# Shaping a minibinder against ribonuclease VapC

The target was the bacterial ribonuclease VapC.

Target sequence: MIYLDTSAIVPYYVPEKLSDVVEQLLQKQEDKPIISQLVEVELFSALSRRVRMGEVSQNDARRITELFENHLNESLYRLVLLENQHYRLARDWISKFDLPLRTLDALHLAVCSINNFSLVTADDKLAQSATILGIDILLLTSNLNFS

Starting minibinder: MSEELKEEYERLEKDFEEMSSAGSLFILVRSAQSLLARLKGGKKTFGDLFNFDHDDHDHDDHDHEDREEYIKRLKRKIERLMKELEEKKKEEEQ

The predicted pose of the binder on its target:
């Protein structure tokens, strides 16, 4: 079962170099891809920034928002809720002071670790931390092929 | 077909007439695929959004005929949008 962080989700909705790779990955999944409530917030934050920077029009951001909400309503994703155990594990990892884990990164990893999900991410530093913590990882790059 | 879905279809057609960039067309194709999947109903995966092969079955009741008409028109629309997206991508790569 795969869990997508925000860096893996954004290319599906906003055209960029990883869009084809993410599209192919999602086409091949037999199970629903998993996201958490963090991904919902982070996706809209990324859209807001791109609109403010002039990279995405307000109309296109609106269309992306409607599309994502439709995907949630049609149960295309499996949505995982954040629980106290995720926060405790994330804090415990950060408290060892030996990995460059930001708060949201540690929460993504905690969801994956507690549920035995494989992390899909485009973030190289997060992938390195996941590997060190023994979390299965797929790092997205534009030269991947899912034949 | 619900009034909400008909309104969404009409917005899609208007957006298509006004779009000029590959980025906007990319988003429009995804919106059209999502609308098609909702019109077809049933259990959905992301793979279903990209595989919109015909599953034409005759329907006798009026509500089914209206839905099938919208599905057929939307499939043709998606094919045209995908062709235009590929053309815009080639132009922008120049």

Every structure and effect described here came from a structure prediction model, and no binding was measured.

## The helix 2 contact and the helix 3 aromatics

The first variant swapped I to K at position 27, in binder helix 2, where isoleucine lay against the target's D60, R63 and I64. This was computed to be strongly unfavorable relative to the parent, the best design so far. No reliable binding pose emerged. Lysine probably sacrificed nonpolar contact with I64 while bringing a positive charge near R63.

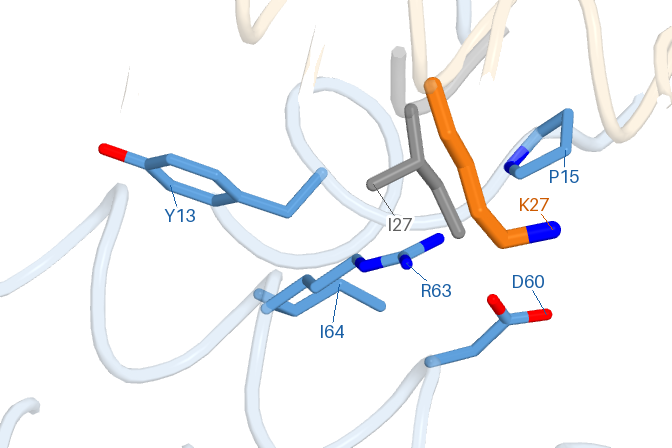
I to K at position 27 near target D60, R63 and I64, with the old side chain gray, the new one orange and target residues blue. Here and below, any dashes link polar atoms that lie close in one sampled model; the text counts only contacts that most of the models share.

The next variant combined G to D at position 23, K to V at position 44 and F to K at position 46. Binder G23 had grazed target P15, the loop residue K44 had a salt bridge to E74, and F46 in helix 3 sat among Y12, L26, P33, L76 and Y77. The set was computed to be unfavorable. The pose shifted: D23 met P15, V44 met L76, and K46 only brushed E30. Losing the buried ring and the salt bridge may both have mattered.

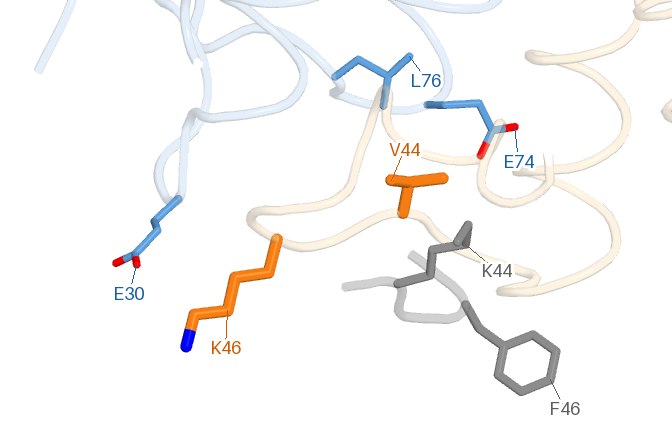
F to K at position 46 and K to V at position 44 near target E30, E74 and L76, with the old binder laid onto the new pose.

Another variant made I to A at position 27, F to D at position 46 and F to L at position 50. Alongside the I27 and F46 contacts just described, binder F50 had rested on target Y12, E23 and Q27. The computed effect was highly unfavorable, and the binder could not be placed with confidence. Shrinking these hydrophobic side chains together, with an acid facing a nonpolar pocket, likely removed too much of the interface.

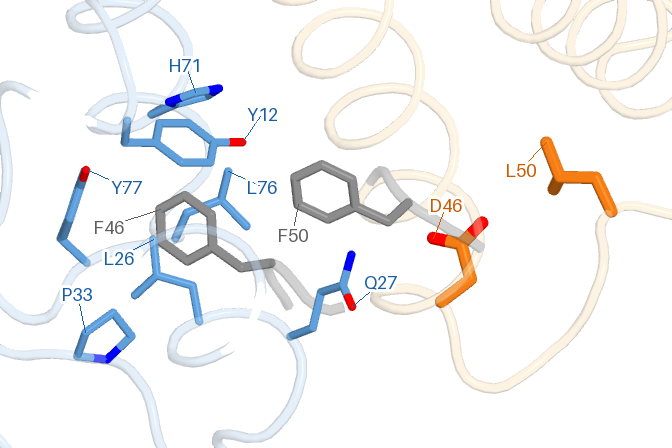
F to D at position 46 and F to L at position 50 near target Y12, L26, Q27 and L76, with the variant laid onto the parent's pose.

## Helix 1 and the contacts around target Y12

R to Y at position 11 and D to L at position 15, both in helix 1, came with F to W at position 26. Binder R11 had skimmed target E66, D15 had a salt bridge to R63, and F26 lay over Y12, P15 and S19. Together they were computed to be unfavorable. Y11 hydrogen-bonded to R63, L15 touched it without pairing charges, and W26 hydrogen-bonded to the Y12 backbone. These bonds perhaps failed to repay the lost salt bridge and binder R38's lost contact with N70.

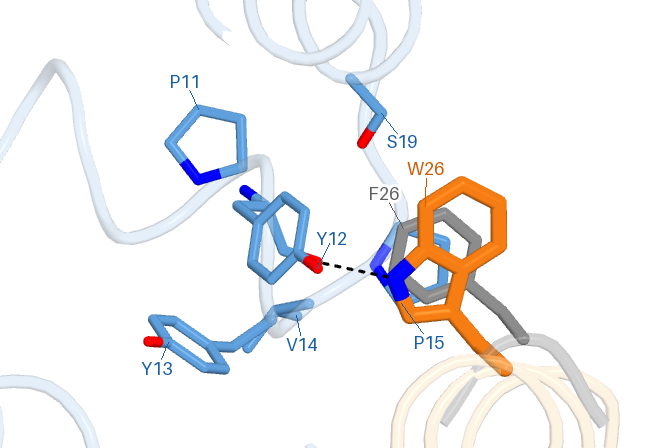
F to W at position 26 beside target Y12, V14, P15 and S19.

R to I at position 30 was tried with F to W at position 46 and L to N at position 49. Binder R30 had hydrogen-bonded to the target's Y12 backbone, paired with E23 and touched Y12 and L67; F46 filled its pocket and L49 met H71. This combination was computed to be very unfavorable. I30 kept only the nonpolar contacts, and N49 hardly reached L76. W46 stayed in the pocket and added a hydrogen bond to the L76 backbone. Losing R30's polar bonds was a plausible cause, though crowding by tryptophan could not be excluded.

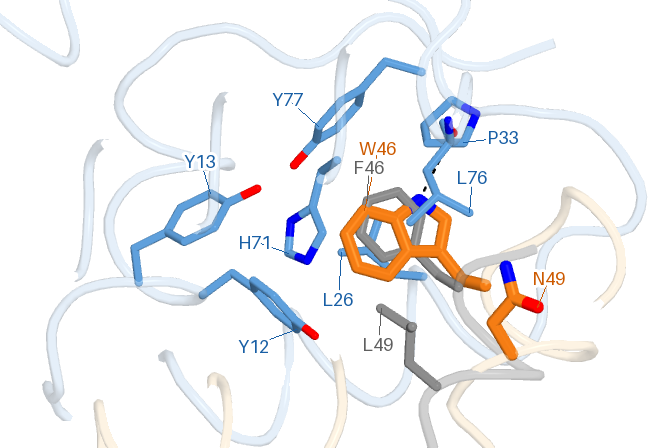
F to W at position 46 and L to N at position 49 near target Y12, L26, H71, L76 and Y77.

## Helix 4 and the charged rim

A single swap, E to L at position 92, changed a helix 4 residue with no lasting target contact. It was computed to be favorable, and the variant became the parent. L92 made no contact either, while binder D15 lost its packing against R63 and F50 its contact with Y12. The contacts did not explain the gain.

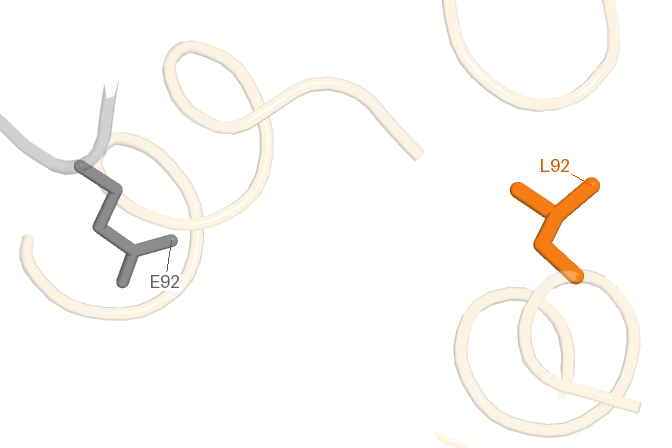
E to L at position 92, with the old binder laid onto the new pose and no target residue close enough to draw.

On this parent came D to P at position 15, R to Q at position 38 and K to F at position 77. Binder D15 had paired with target R63, R38 lay along N70 and E74, and K77 just reached E23. The outcome was computed to be strongly unfavorable. P15 touched R63 without a salt bridge, Q38 hydrogen-bonded to N70, and F77 had no stable partner. Proline may have disturbed helix 1, and every swap removed a charge from beside an opposite one.

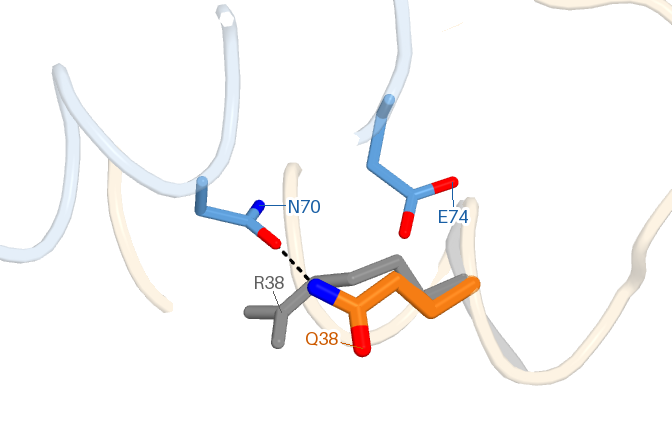
R to Q at position 38 beside target N70 and E74.

The following variant made E to K at position 4, R to K at position 11 and D to E at position 15. Binder E4 had no steady partner, whereas R11 and D15 formed salt bridges with target E66 and R63 in this parent. The swaps were computed to be unfavorable. Both bridges survived, although binder R38 lost contact with N70. The cause was unclear, but preserving the charge pairs was not enough.

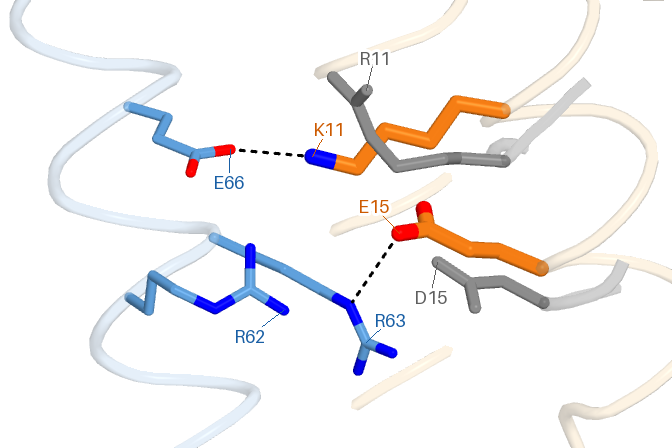
R to K at position 11 and D to E at position 15 near target R62, R63 and E66.

## The face of helix 2 and its surroundings

R to Y at position 30, S to D at position 31 and R to T at position 38 altered helix 2 together. Binder R30 had linked target Y12 and E23, S31 grazed L67, and R38 met N70 and E74. A large unfavorable effect was computed, leaving no trustworthy pose. Removing both arginines and adding an acid probably suited this acidic stretch of the target poorly.

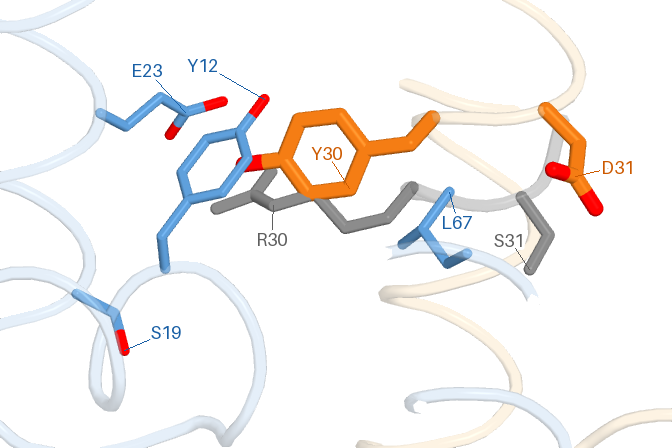
R to Y at position 30 and S to D at position 31 near target Y12, E23 and L67.

F to M at position 26 was paired with L to E at position 49. Binder F26 had covered target Y12, Y13, P15 and S19, while L49 lightly contacted Y12, H71 and L76. The pair was computed to be unfavorable. M26 reached only V14 and P15, E49 sat near the like-charged E74, and the helix 1 salt bridges disappeared. Reduced aromatic contact and charge repulsion were both reasonable explanations.

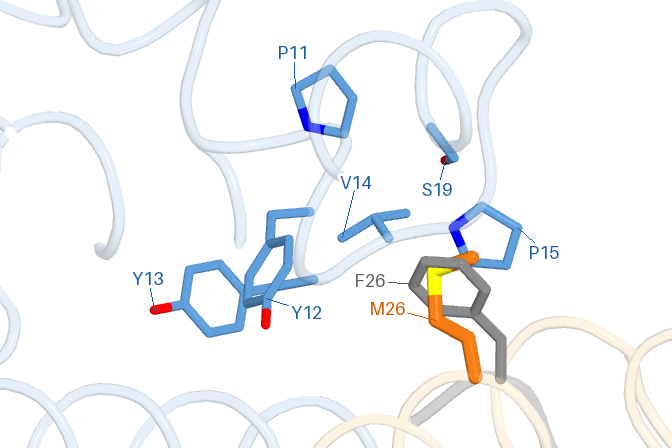
F to M at position 26 beside target Y12, Y13, V14, P15 and S19.

## Helices 3 and 4 and the loops

K to A at position 88 replaced a helix 4 residue that did not engage the target. The swap was computed to be essentially neutral, so the parent stayed. Alanine was equally free of contacts, suggesting that this side chain mattered little to the interface.

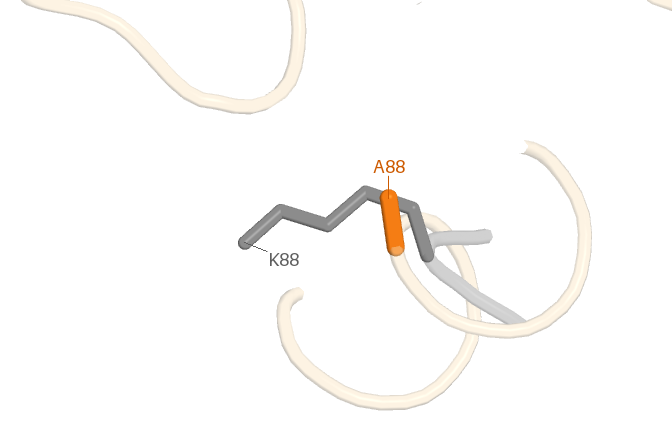
K to A at position 88, with no target residue near enough to draw.

The next variant carried F to Y at position 50, N to R at position 51 and E to A at position 84. Of these binder residues, only F50 had steady contacts, with target E23 and Q27. The set was computed to be favorable, and all its swaps entered the parent. Y50 kept those contacts and added hydrogen bonds to Y12 and E23, while R51 and A84 stayed clear of the target. The hydroxyl offered an appealing explanation, but its effect was not isolated.

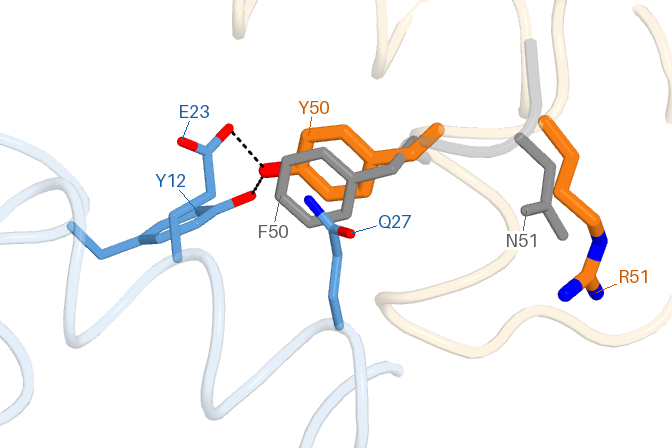
F to Y at position 50 and N to R at position 51 near target Y12, E23 and Q27.

M to E at position 19 came with A to H at position 37. The binder's loop residue M19 had leaned on target R63, and A37 had no regular partner. Computed to be favorable, this pair was also carried forward. E19 kept the contact and added a salt bridge to R63, despite the nearby acid D60. H37 made no steady contact, but binder D15 regained its packing against R63 and F46 reached H71. The extra charge pair likely helped, though H37 may have contributed.

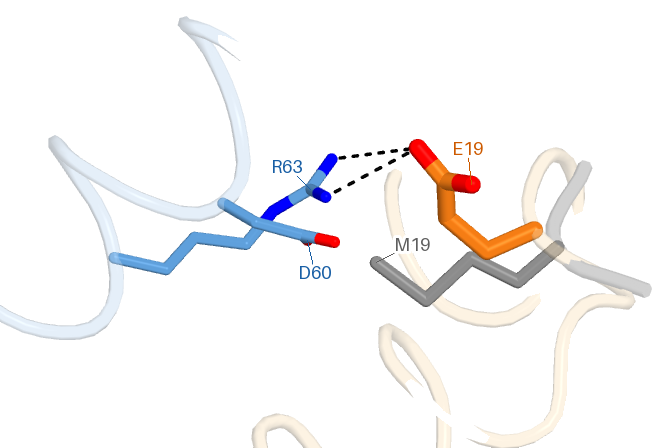
M to E at position 19 beside target D60 and R63.

## The pocket at target L26 and the neighboring contacts

S to H at position 24 was combined with F to Y at position 46. Binder S24 had hydrogen-bonded to target D60, and F46 occupied its pocket, now including H71. The variant was computed to be markedly unfavorable. H24 hydrogen-bonded to D60 and R63, and Y46 to Y13, H71 and Y77, but binder E19 lost its hold on R63. Histidine may have displaced that salt bridge, or burying a hydroxyl may have cost more than its bonds returned.

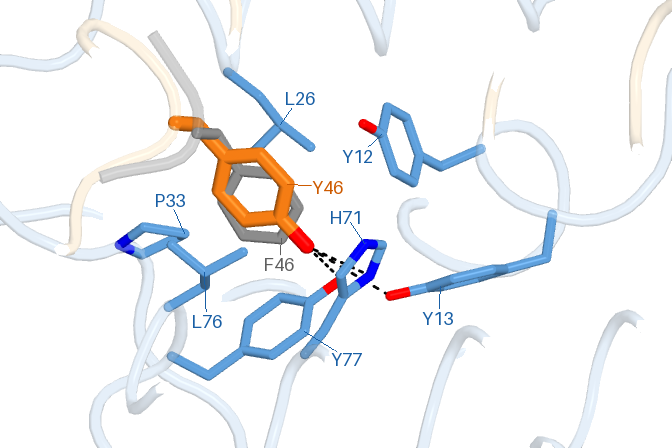
F to Y at position 46 among target Y13, L26, H71 and Y77.

Y to W at position 50 changed the binder ring that hydrogen-bonded to target Y12 and E23 and lay against E23 and Q27. The computed effect was about neutral, and Y50 was retained. W50 lost the bond to E23 but kept the one to Y12 and also pressed against that residue. The broader ring apparently made up the difference.

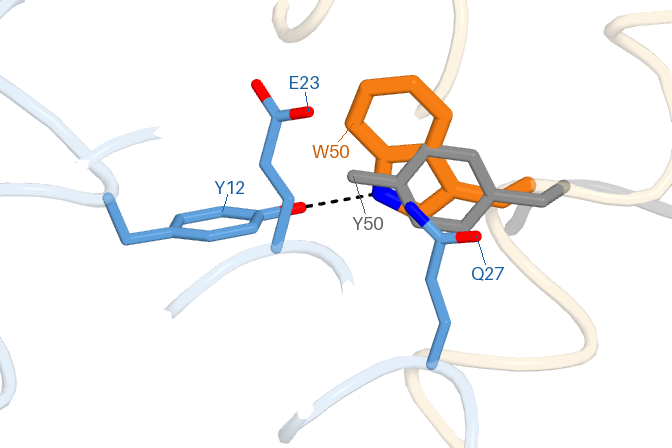
Y to W at position 50 beside target Y12, E23 and Q27.

Another variant made E to D at position 8, S to P at position 34 and L to F at position 49. Binder E8 had hydrogen-bonded to target N70 while near E66, S34 skimmed L67, N70 and H71, and L49 met L76. These swaps were computed to be highly unfavorable. The shorter D8 lost contact, P34 took R38's place against N70, and F49 still met L76. Proline within helix 2 was a likely culprit, since it lacks the backbone hydrogen-bond donor a helix needs.

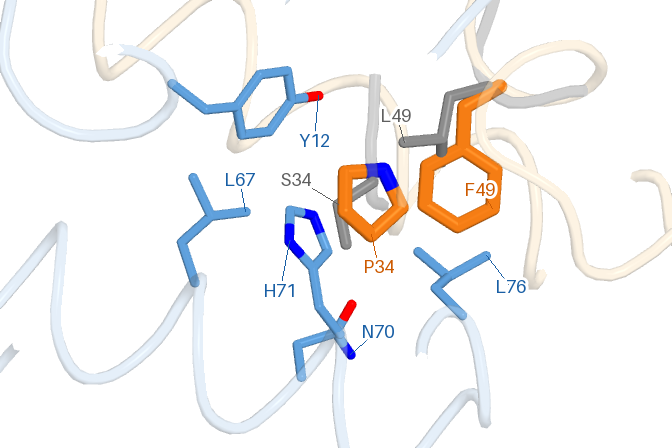
L to F at position 49 and S to P at position 34 near target N70, H71 and L76.

R to F at position 30 accompanied S to T at position 31 and R to H at position 38. As before, binder R30 had tied target Y12 to E23, S31 brushed L67, and R38 lay along N70 and E74. The result was computed to be strongly unfavorable. F30 touched Y12 and L67 without polar bonds, T31 changed little, and H38 hydrogen-bonded to E74 but left N70. Binder F26 also lost Y12 and V14. Arginine's reach and charge again seemed hard to replace.

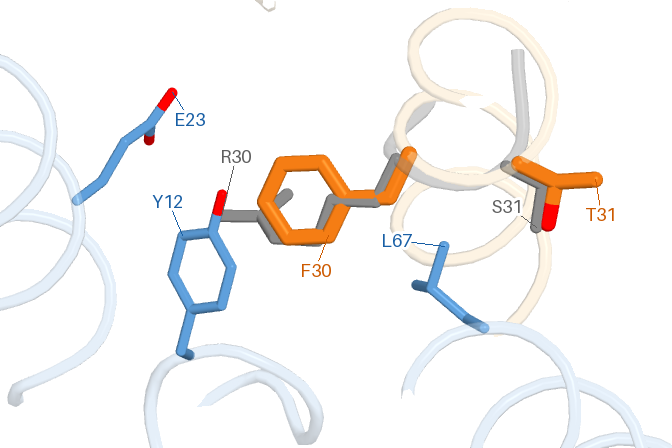
R to F at position 30 and S to T at position 31 near target Y12, E23 and L67.

F to T at position 46 altered the binder residue nestled among target Y12, L26, P33, H71, L76 and Y77. By itself, it was computed to be very unfavorable. T46 reached only L26 and P33, and binder Y50 lost its bond to E23, although R73 and K77 gained salt bridges to D20 and E23. Threonine was probably too small to fill the pocket, and the new charge pairs did not compensate.

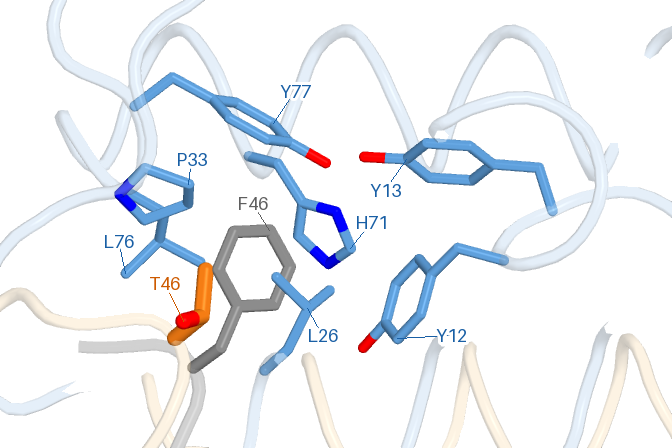
F to T at position 46 among target Y12, L26, P33, H71, L76 and Y77.

## What the target wants from a binder

The best design carried E19, H37, Y50, R51, A84 and L92. It had a confidently predicted interface and was computed to be far more favorable than the start.

Final minibinder: MSEELKEEYERLEKDFEEESSAGSLFILVRSAQSLLHRLKGGKKTFGDLYRFDHDDHDHDDHDHEDREEYIKRLKRKIERLMKALEEKKKELEQ

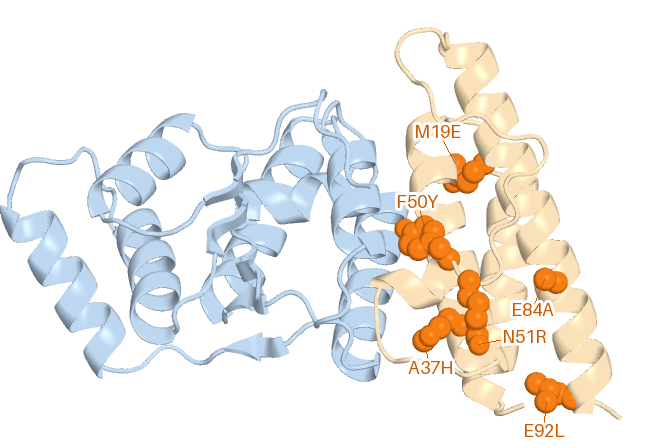
The whole final complex, with the target pale blue, the binder pale orange and side chains that differ from the start as orange spheres.

The predictions favored hydrophobic anchors at binder positions 27 and 46: isoleucine against target I64 and R63, and phenylalanine in the pocket around L26, L76 and Y77. Single swaps supported both. Position 50 suited an aromatic ring able to hydrogen-bond to target Y12, with tyrosine and tryptophan about equal.

The remaining preferences rested on combined swaps and were less certain. The predictions favored binder F26 over target Y12 and P15, R30 linking the Y12 backbone to E23, and R38 beside N70 and E74. Around these, they favored binder D15 and E19 facing target R63, R11 facing E66, K44 facing E74, S24 beside D60 and L49 against L76.

They argued against lysine at position 27, small or charged residues at position 46, prolines in the contacting helices, and an acid near target E74. Added hydrogen bonds did not rescue variants that gave up salt bridges, and even tyrosine or tryptophan at position 46 appeared only in variants computed to be unfavorable.